Scientist: The target is an N-acetyltransferase domain-containing protein from Actinomycetes: MALFLPDLTTERLVLRHWPAEDVAAVVAGQRRPHWAADFPADGERLIAGIIAGNPGRPHGHRLMIERETGLTVGGIGLKLPPTDGAVEFGYGIVASRRCRGYTTEAVRALVAHARTLPGVTQVHATVDPANVPSVRVLEKAGLRRDGVVETDEGPLHRYVAE

The starting design is a 93-residue minibinder: SFKEFFKELRPLVRELRKEIKNGASKEKLKESVKEIYDLLAKYFDPKNGLAIFFRKAFDAVLKIIDGFDKDDSDKDKAKRKLRALYLEIRYFS

This is the structural model for those sequences.
Amino acid sequence: MALFLPDLTTERLVLRHWPAEDVAAVVAGQRRPHWAADFPADGERLIAGIIAGNPGRPHGHRLMIERETGLTVGGIGLKLPPTDGAVEFGYGIVASRRCRGYTTEAVRALVAHARTLPGVTQVHATVDPANVPSVRVLEKAGLRRDGVVETDEGPLHRYVAE
Amino acid sequence: SFKEFFKELRPLVRELRKEIKNGASKEKLKESVKEIYDLLAKYFDPKNGLAIFFRKAFDAVLKIIDGFDKDDSDKDKAKRKLRALYLEIRYFS
């Protein structure tokens, strides 16, 4: 799908659909050039494993690349396919790049991109309310809490893009 | 397959969290973590990225369990970490 292949560019980041070689390297536990020293983060190892485990299946996951250095510093993505027009997203950033507004910047760009996708009428994230940093990212990115998602492990808060 | 691995992993993670909530002994909790390590070895080469991810996650849980005698808040820490992990896994089941 062309919508998942082109880079998304922000002021300080490039959000790039995972190249096959990066997926393979993360799964194999091998480093590639142009990764920040602390990349991959734990979440990116999980995402890469899932991508590799579903070969040929389109996905909405992207690397976060810092433009200034060319280093890969995190990941962000849409959890495809949408359900009744709603698509969920998630994100993670390496410790060395936190508290710079990068994640908020990435979320804003991904949400704007998701609204252009055919069949998508709502973009949302689900977060543990105890994860205060993630809640702050969502609020700063302009998402509004609109509900509670009950799970086997207790309630999560649902945030929706306006 | 990854789907089969996640199907087997979810109940082990859920049971471990339940055992912590119910005050199971450190020995029982460590046995439960060992079952998870055995499952990783069943499905993955040790260098596999998912194996590394889960081993690192459960190594951290074991360190928290070792501290249970010192600080009651450590049980809450372990439960929160396991809850976060379980919820990430549910996306891919």

What does the site look like?

Colleague: The target offers a helix bearing hydrophobic L46, I47 and I50 beside charged D42 and R45. Its strands and loops add K79, L156 and the acidic D128, D152 and E153. All structures and binding effects here are computed, not measured, and may be mistaken.

Scientist: I'll call the best binder so far the parent. Its F2, in helix 1, rests on target G49, A52 and G53, and its L50, in helix 3, on target L46 and G49. Does F2Q with L50R bring stronger predicted binding?

Colleague: No, predicted binding weakens, so the parent stays. The variant has no reliable pose, which leaves the cause unclear.

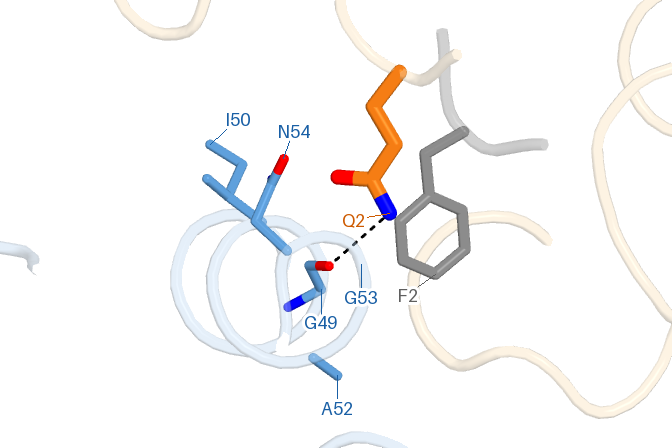
F2Q near target G49, I50, G53 and N54, with the old side chain gray, the new one orange and target residues blue. Each close-up shows one of several predicted models, with close polar atoms joined by dashes; only those that persist from model to model count as bonds in the text.

Scientist: The binder's loop residue K47 grazes target V27, A28 and G29, while its Y91, in helix 4, lies against target K79. With K47F and Y91W, does it become less sticky?

Colleague: No, it's predicted to be about as sticky, and neither is kept. F47 finds no lasting contact. W91 spreads over target H61, K79 and E88 through G90, adding hydrogen bonds, but packing lost at binder F2 and L87 may offset that.

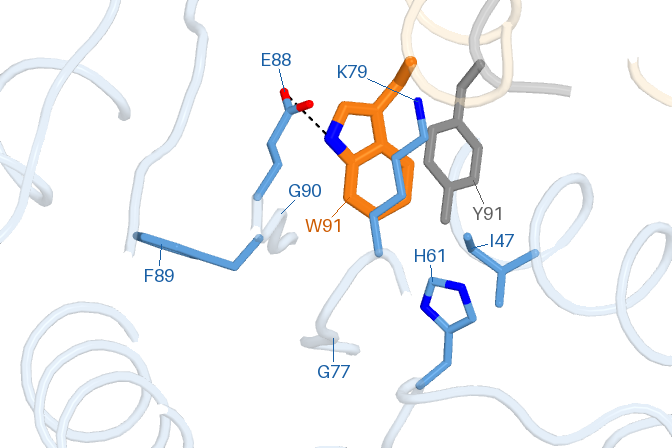
Y91W among target H61, K79, E88, F89 and G90.

Scientist: Binder F53, in helix 3, covers target D42, R45 and L46, sharing the last with binder L50. True or false: L50K with F53L would cost some binding.

Colleague: True, the prediction is a loss, again without a dependable pose. The parent stays. Adding charge while shrinking an aromatic side chain may spoil the hydrophobic fit to the target helix.

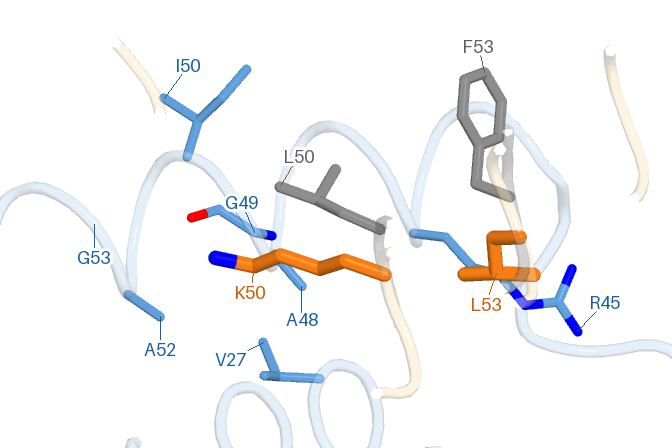
F53L and L50K, laid onto the parent's pose, near target R45, G49 and I50.

Scientist: The neighboring binder F54 also touches target L46. What's the likely effect of F54L?

Colleague: Likely no real change in predicted binding, so F54 remains. Leucine makes no steady target contact, suggesting that this ring's contact is dispensable.

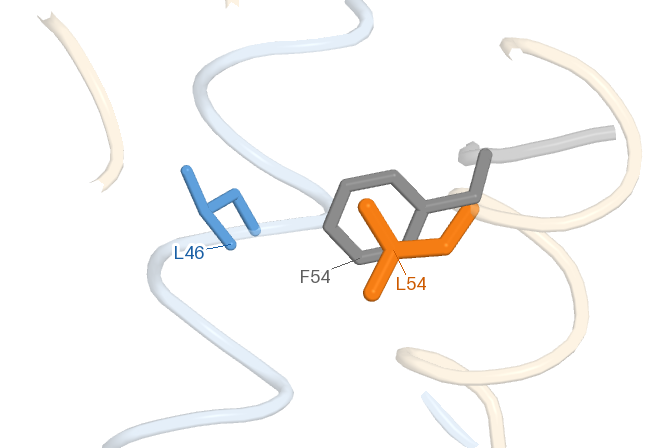
F54L beside target L46.

Scientist: Binder R14, in helix 1, forms a salt bridge with target D152. Binder K56, in helix 3, bridges to target D42 but sits near target R45. Does R14H with K56D improve on the parent?

Colleague: Yes, predicted binding improves greatly, and this becomes the parent. H14 lies against target D152 and hydrogen-bonds to target E153, while D56 pairs with target R45. Turning repulsion into attraction plausibly helps, though neither substitution can be credited alone.

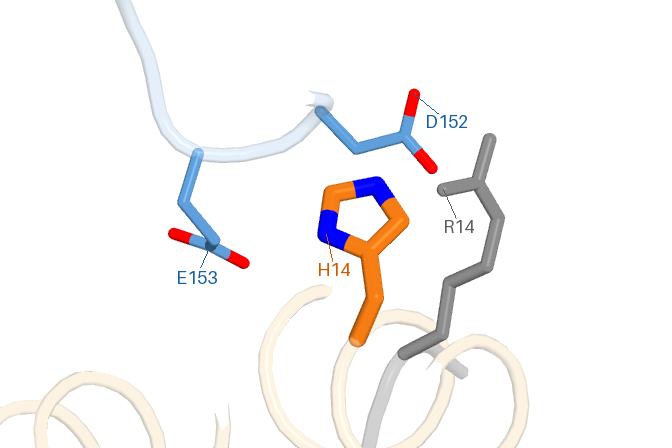
R14H beside target D152 and E153.

Scientist: Binder F2 now rests on target I50, G53 and N54. Does F2Q alone strengthen binding?

Colleague: Yes, binding is predicted to be stronger, and Q2 is carried forward. It hydrogen-bonds to the target's N54 and I50 backbone, so an amide seems to suit this helix end. That casts suspicion on L50R in the earlier pairing, although the parent differs.

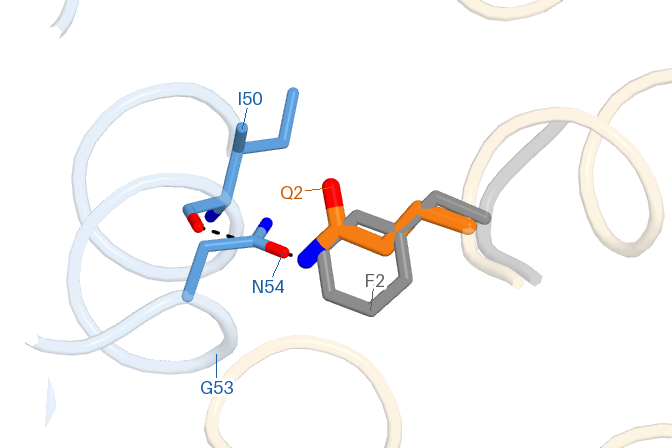
F2Q beside target I50, G53 and N54.

Scientist: In helix 4, binder E88 touches target L46, and binder F92 covers target L46, I47 and I50. Do E88R and F92S make the binder less sticky?

Colleague: Yes, less sticky by prediction, so both are dropped. R88 lies against target D42 and G43, while S92 only skims the hydrophobic patch. Serine is probably too small and polar to replace the ring.

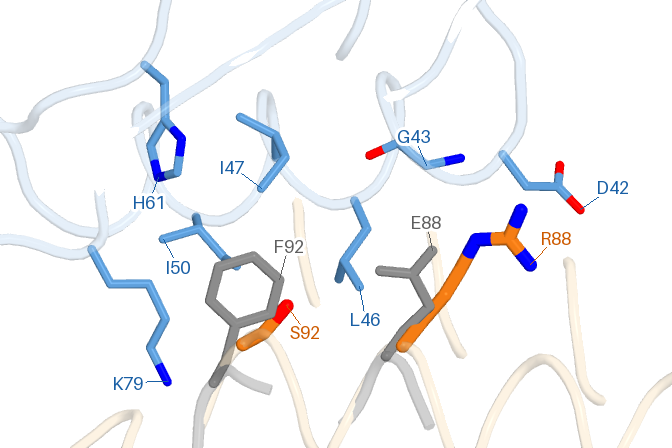
F92S and E88R near target D42, G43, L46, I47 and I50.

Scientist: Binder I52, in helix 3, brushes target V27. Binder Y86, in helix 4, lies on target D152 and E153, hydrogen-bonding to the former's backbone. True or false: I52T with Y86R would cost binding.

Colleague: True, computed binding falls, and the parent stands. T52 hardly reaches the target. R86 forms salt bridges with both acids but loses the backbone bond, so matching charge may be no substitute for tyrosine's fit.

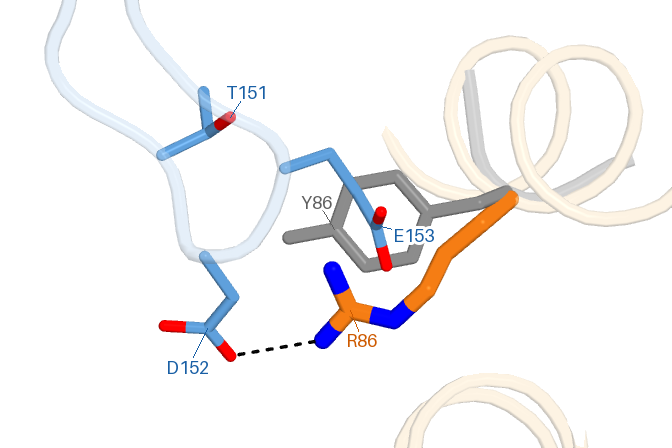
Y86R beside target T151, D152 and E153.

Scientist: Binder R17, in helix 1, pairs with target E153. Binder R83, in helix 4, bridges target D128 and E153 and bonds to the latter's backbone. What's the likely effect of R17Y with R83Y?

Colleague: A large predicted loss, so neither is kept. Both tyrosines touch target E153, and Y17 hydrogen-bonds to it, but the salt bridges vanish, as does binder Y86's backbone bond. This acidic patch probably favors positive charge at one or both positions.

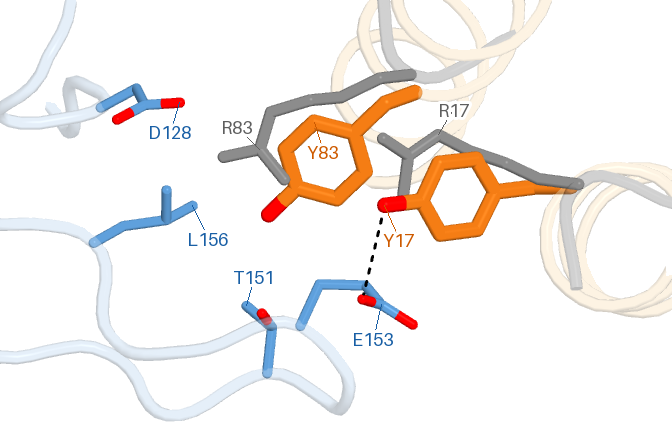
R83Y and R17Y near target D128, T151, E153 and L156.

Scientist: Binder Q2 bonds to target I50 and N54, and binder F92 covers the hydrophobic patch. Compared with the parent, does Q2I with F92D bind better?

Colleague: No, predicted binding declines sharply, and the parent stays. The pose shifts: I2 rests on target A52 and G53, D92 merely grazes target R57, and binder H14 loses its contacts. A carboxylate likely suits that patch poorly, though losing glutamine's hydrogen bonds may also matter.

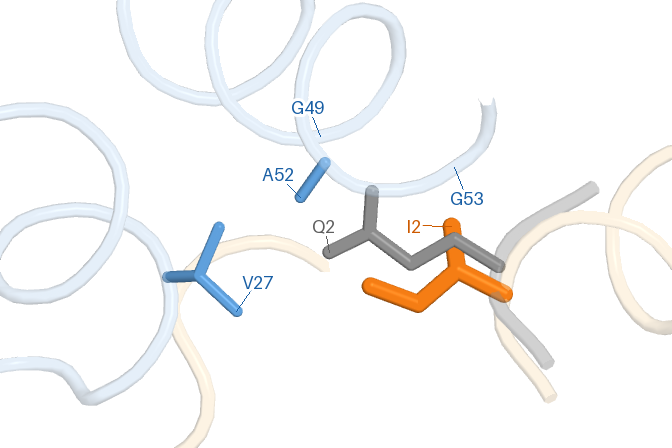
Q2I near target V27, G49, A52 and G53, with the parent laid onto the new pose.

Scientist: In helix 3, binder G49 skims target V27 and G49, while binder L50 sits on target G49 and I50. Does G49Y with L50N bring stronger binding?

Colleague: No, modelled binding weakens, and both are discarded. Y49 settles against target V27 and G49, but N50 makes little contact and binder D56 loses its salt bridge. Either the added bulk or the lost hydrophobic contact could be responsible.

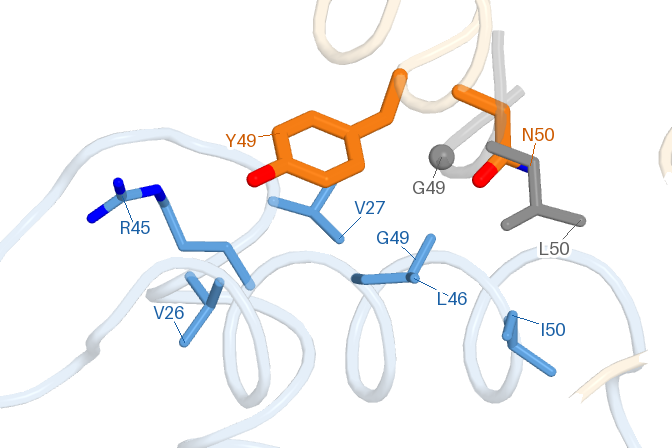
G49Y and L50N near target V27, R45, G49 and I50.

Scientist: Binder R83 holds target D128 and E153, and binder F92 meets target L46, I47 and I50. Is the variant with R83S and F92Y less sticky?

Colleague: Yes, it's predicted to be far less sticky, so the parent remains. Y92 keeps those hydrophobic contacts, whereas S83 loses the salt bridges and binder Y86 loses its backbone bond. That points toward R83S, without clearing the added hydroxyl at 92.

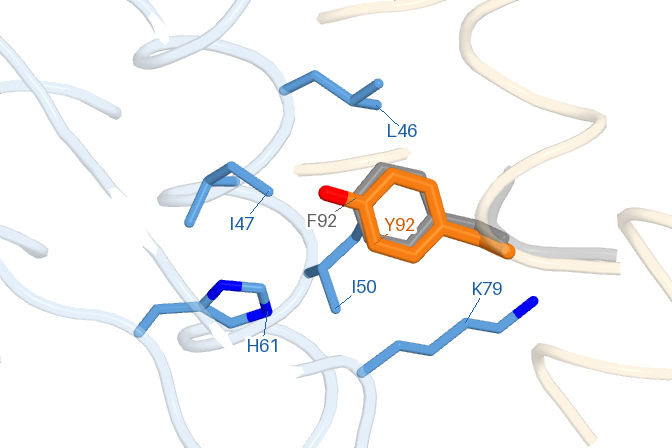
F92Y against target L46, I47 and I50.

Scientist: Binder H14 touches target D152 and bonds to target E153, the salt-bridge partner of binder R17. True or false: H14R with R17Y would cost binding.

Colleague: True, the expected loss is large, and neither is adopted. R14 scarcely touches the two acids, Y17 contacts target E153 without a salt bridge, and binder Y86's backbone bond goes again. These residues seem to work as a network.

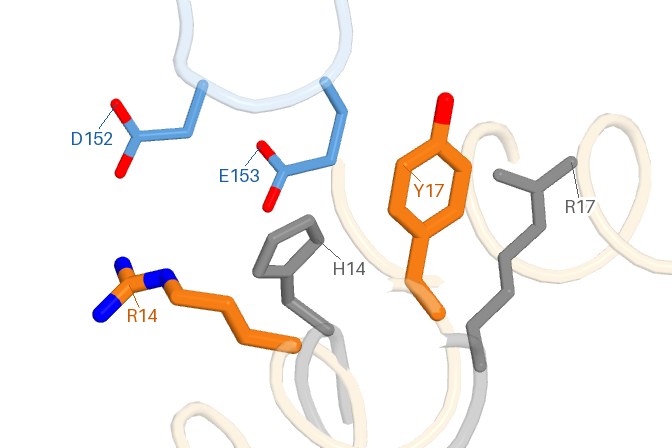
H14R and R17Y beside target D152 and E153.

Scientist: Binder L50 rests on target G49 and I50, while binder A57, also in helix 3, has no steady contact. What should we expect from L50V with A57Q?

Colleague: A predicted gain, making this the parent. V50 keeps contact with target I50, and Q57 just brushes target D42 and R45. Valine preserves hydrophobic character, unlike the other replacements at 50, but the contacts don't clearly explain the gain.

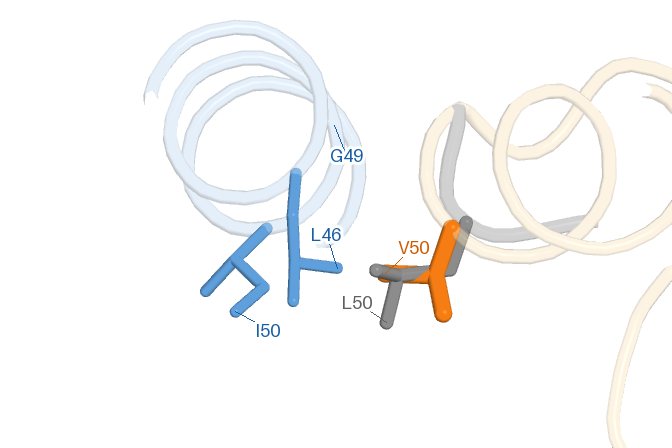
L50V near target L46, G49 and I50.

Scientist: Binder Y43, in helix 2, has no lasting target contact. Binder R90, in helix 4, pairs with target E88 and touches target T126 and L156. Does Y43H with R90Y improve on the parent?

Colleague: No, predicted binding is on a par, so the parent stays. H43 finds no partner either, while Y90 lies on target V149, T151 and L156. New packing may compensate for the lost salt bridge.

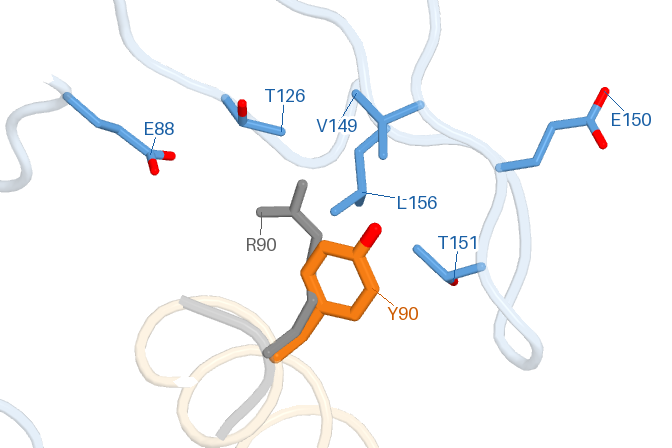
R90Y among target E88, T126, V149, T151 and L156.

Scientist: Does R90Y alone, replacing that same partner of target E88, strengthen binding?

Colleague: No, computed binding roughly matches the parent's, and R90 stays. Y90 again meets target V149, T151 and L156, supporting an even trade and suggesting that Y43H masks nothing.

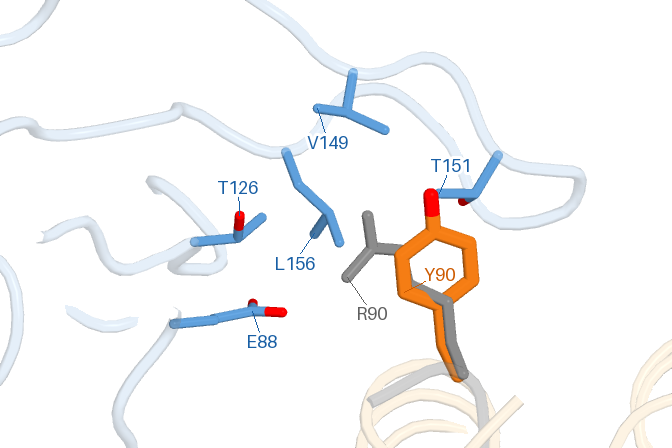
R90Y alone near target E88, V149, T151 and L156.

Scientist: Binder L87, in helix 4, touches target L156, as does binder R90. With L87Y and R90L, is the binder less sticky?

Colleague: No, it's predicted to be about equally sticky, and the parent is unchanged. Y87 reaches target D128, E153 and L156, bonding to E153's backbone, and L90 touches target T151. Those gains may be cancelled by lost salt bridges, from binder R90 to target E88 and binder R83 to target E153.

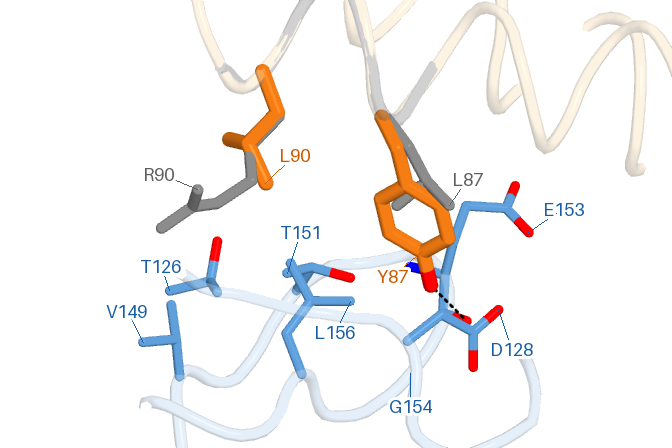
L87Y and R90L near target D128, T151, E153 and L156.

Scientist: Binder K47 now has no steady contact, and binder E88 only grazes target G43 and L46. True or false: K47E with E88W would cost binding.

Colleague: False; predicted binding holds about level, and neither is kept. E47 has no steady partner. W88 lies against target G43 and L46, while binder Q2 loses packing on target I50, so the extra surface apparently brings no net benefit.

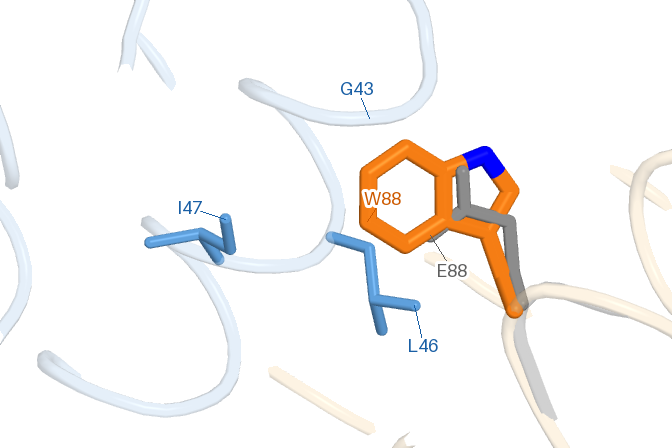
E88W beside target G43, L46 and I47.

Scientist: Which design is best overall?

Colleague: The one carrying F2Q, R14H, L50V, K56D and A57Q. Its interface is confidently modelled, and it's predicted to bind far better than the start: SQKEFFKELRPLVHELRKEIKNGASKEKLKESVKEIYDLLAKYFDPKNGVAIFFRDQFDAVLKIIDGFDKDDSDKDKAKRKLRALYLEIRYFS

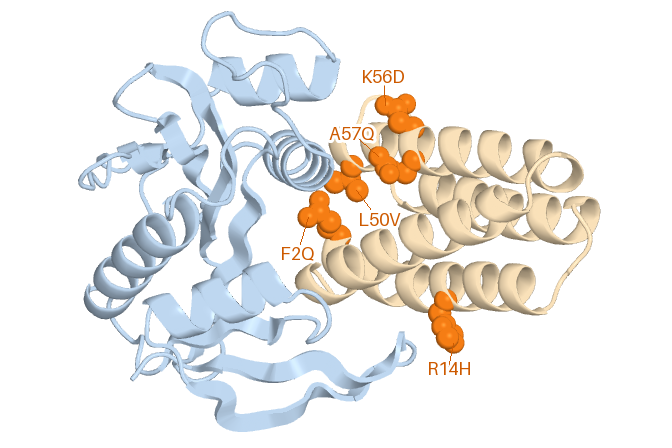
The final complex, with the target pale blue, the binder pale orange and side chains that differ from the start as orange spheres.

Scientist: What does this target want from a binder?

Colleague: The predictions favor hydrophobic cover for target L46, I47 and I50, supplied by binder F6, V50, F53, F54 and F92, with leucine tolerated at 54. Around it, they favor an amide at binder position 2 for target N54, and an acid at 56 facing target R45.

At target D128, D152 and E153, they favor the binder's arginines at 17 and 83 alongside hydrogen-bonding H14 and Y86. Binder L87, R90 and Y91 cover the target's strands, where bulkier aromatics bring no predicted gain.

They argue against polar or charged residues at binder positions 50 and 92, and against giving up R17, R83 or Y86. Most of that evidence comes from paired substitutions, so the individual roles remain inferences.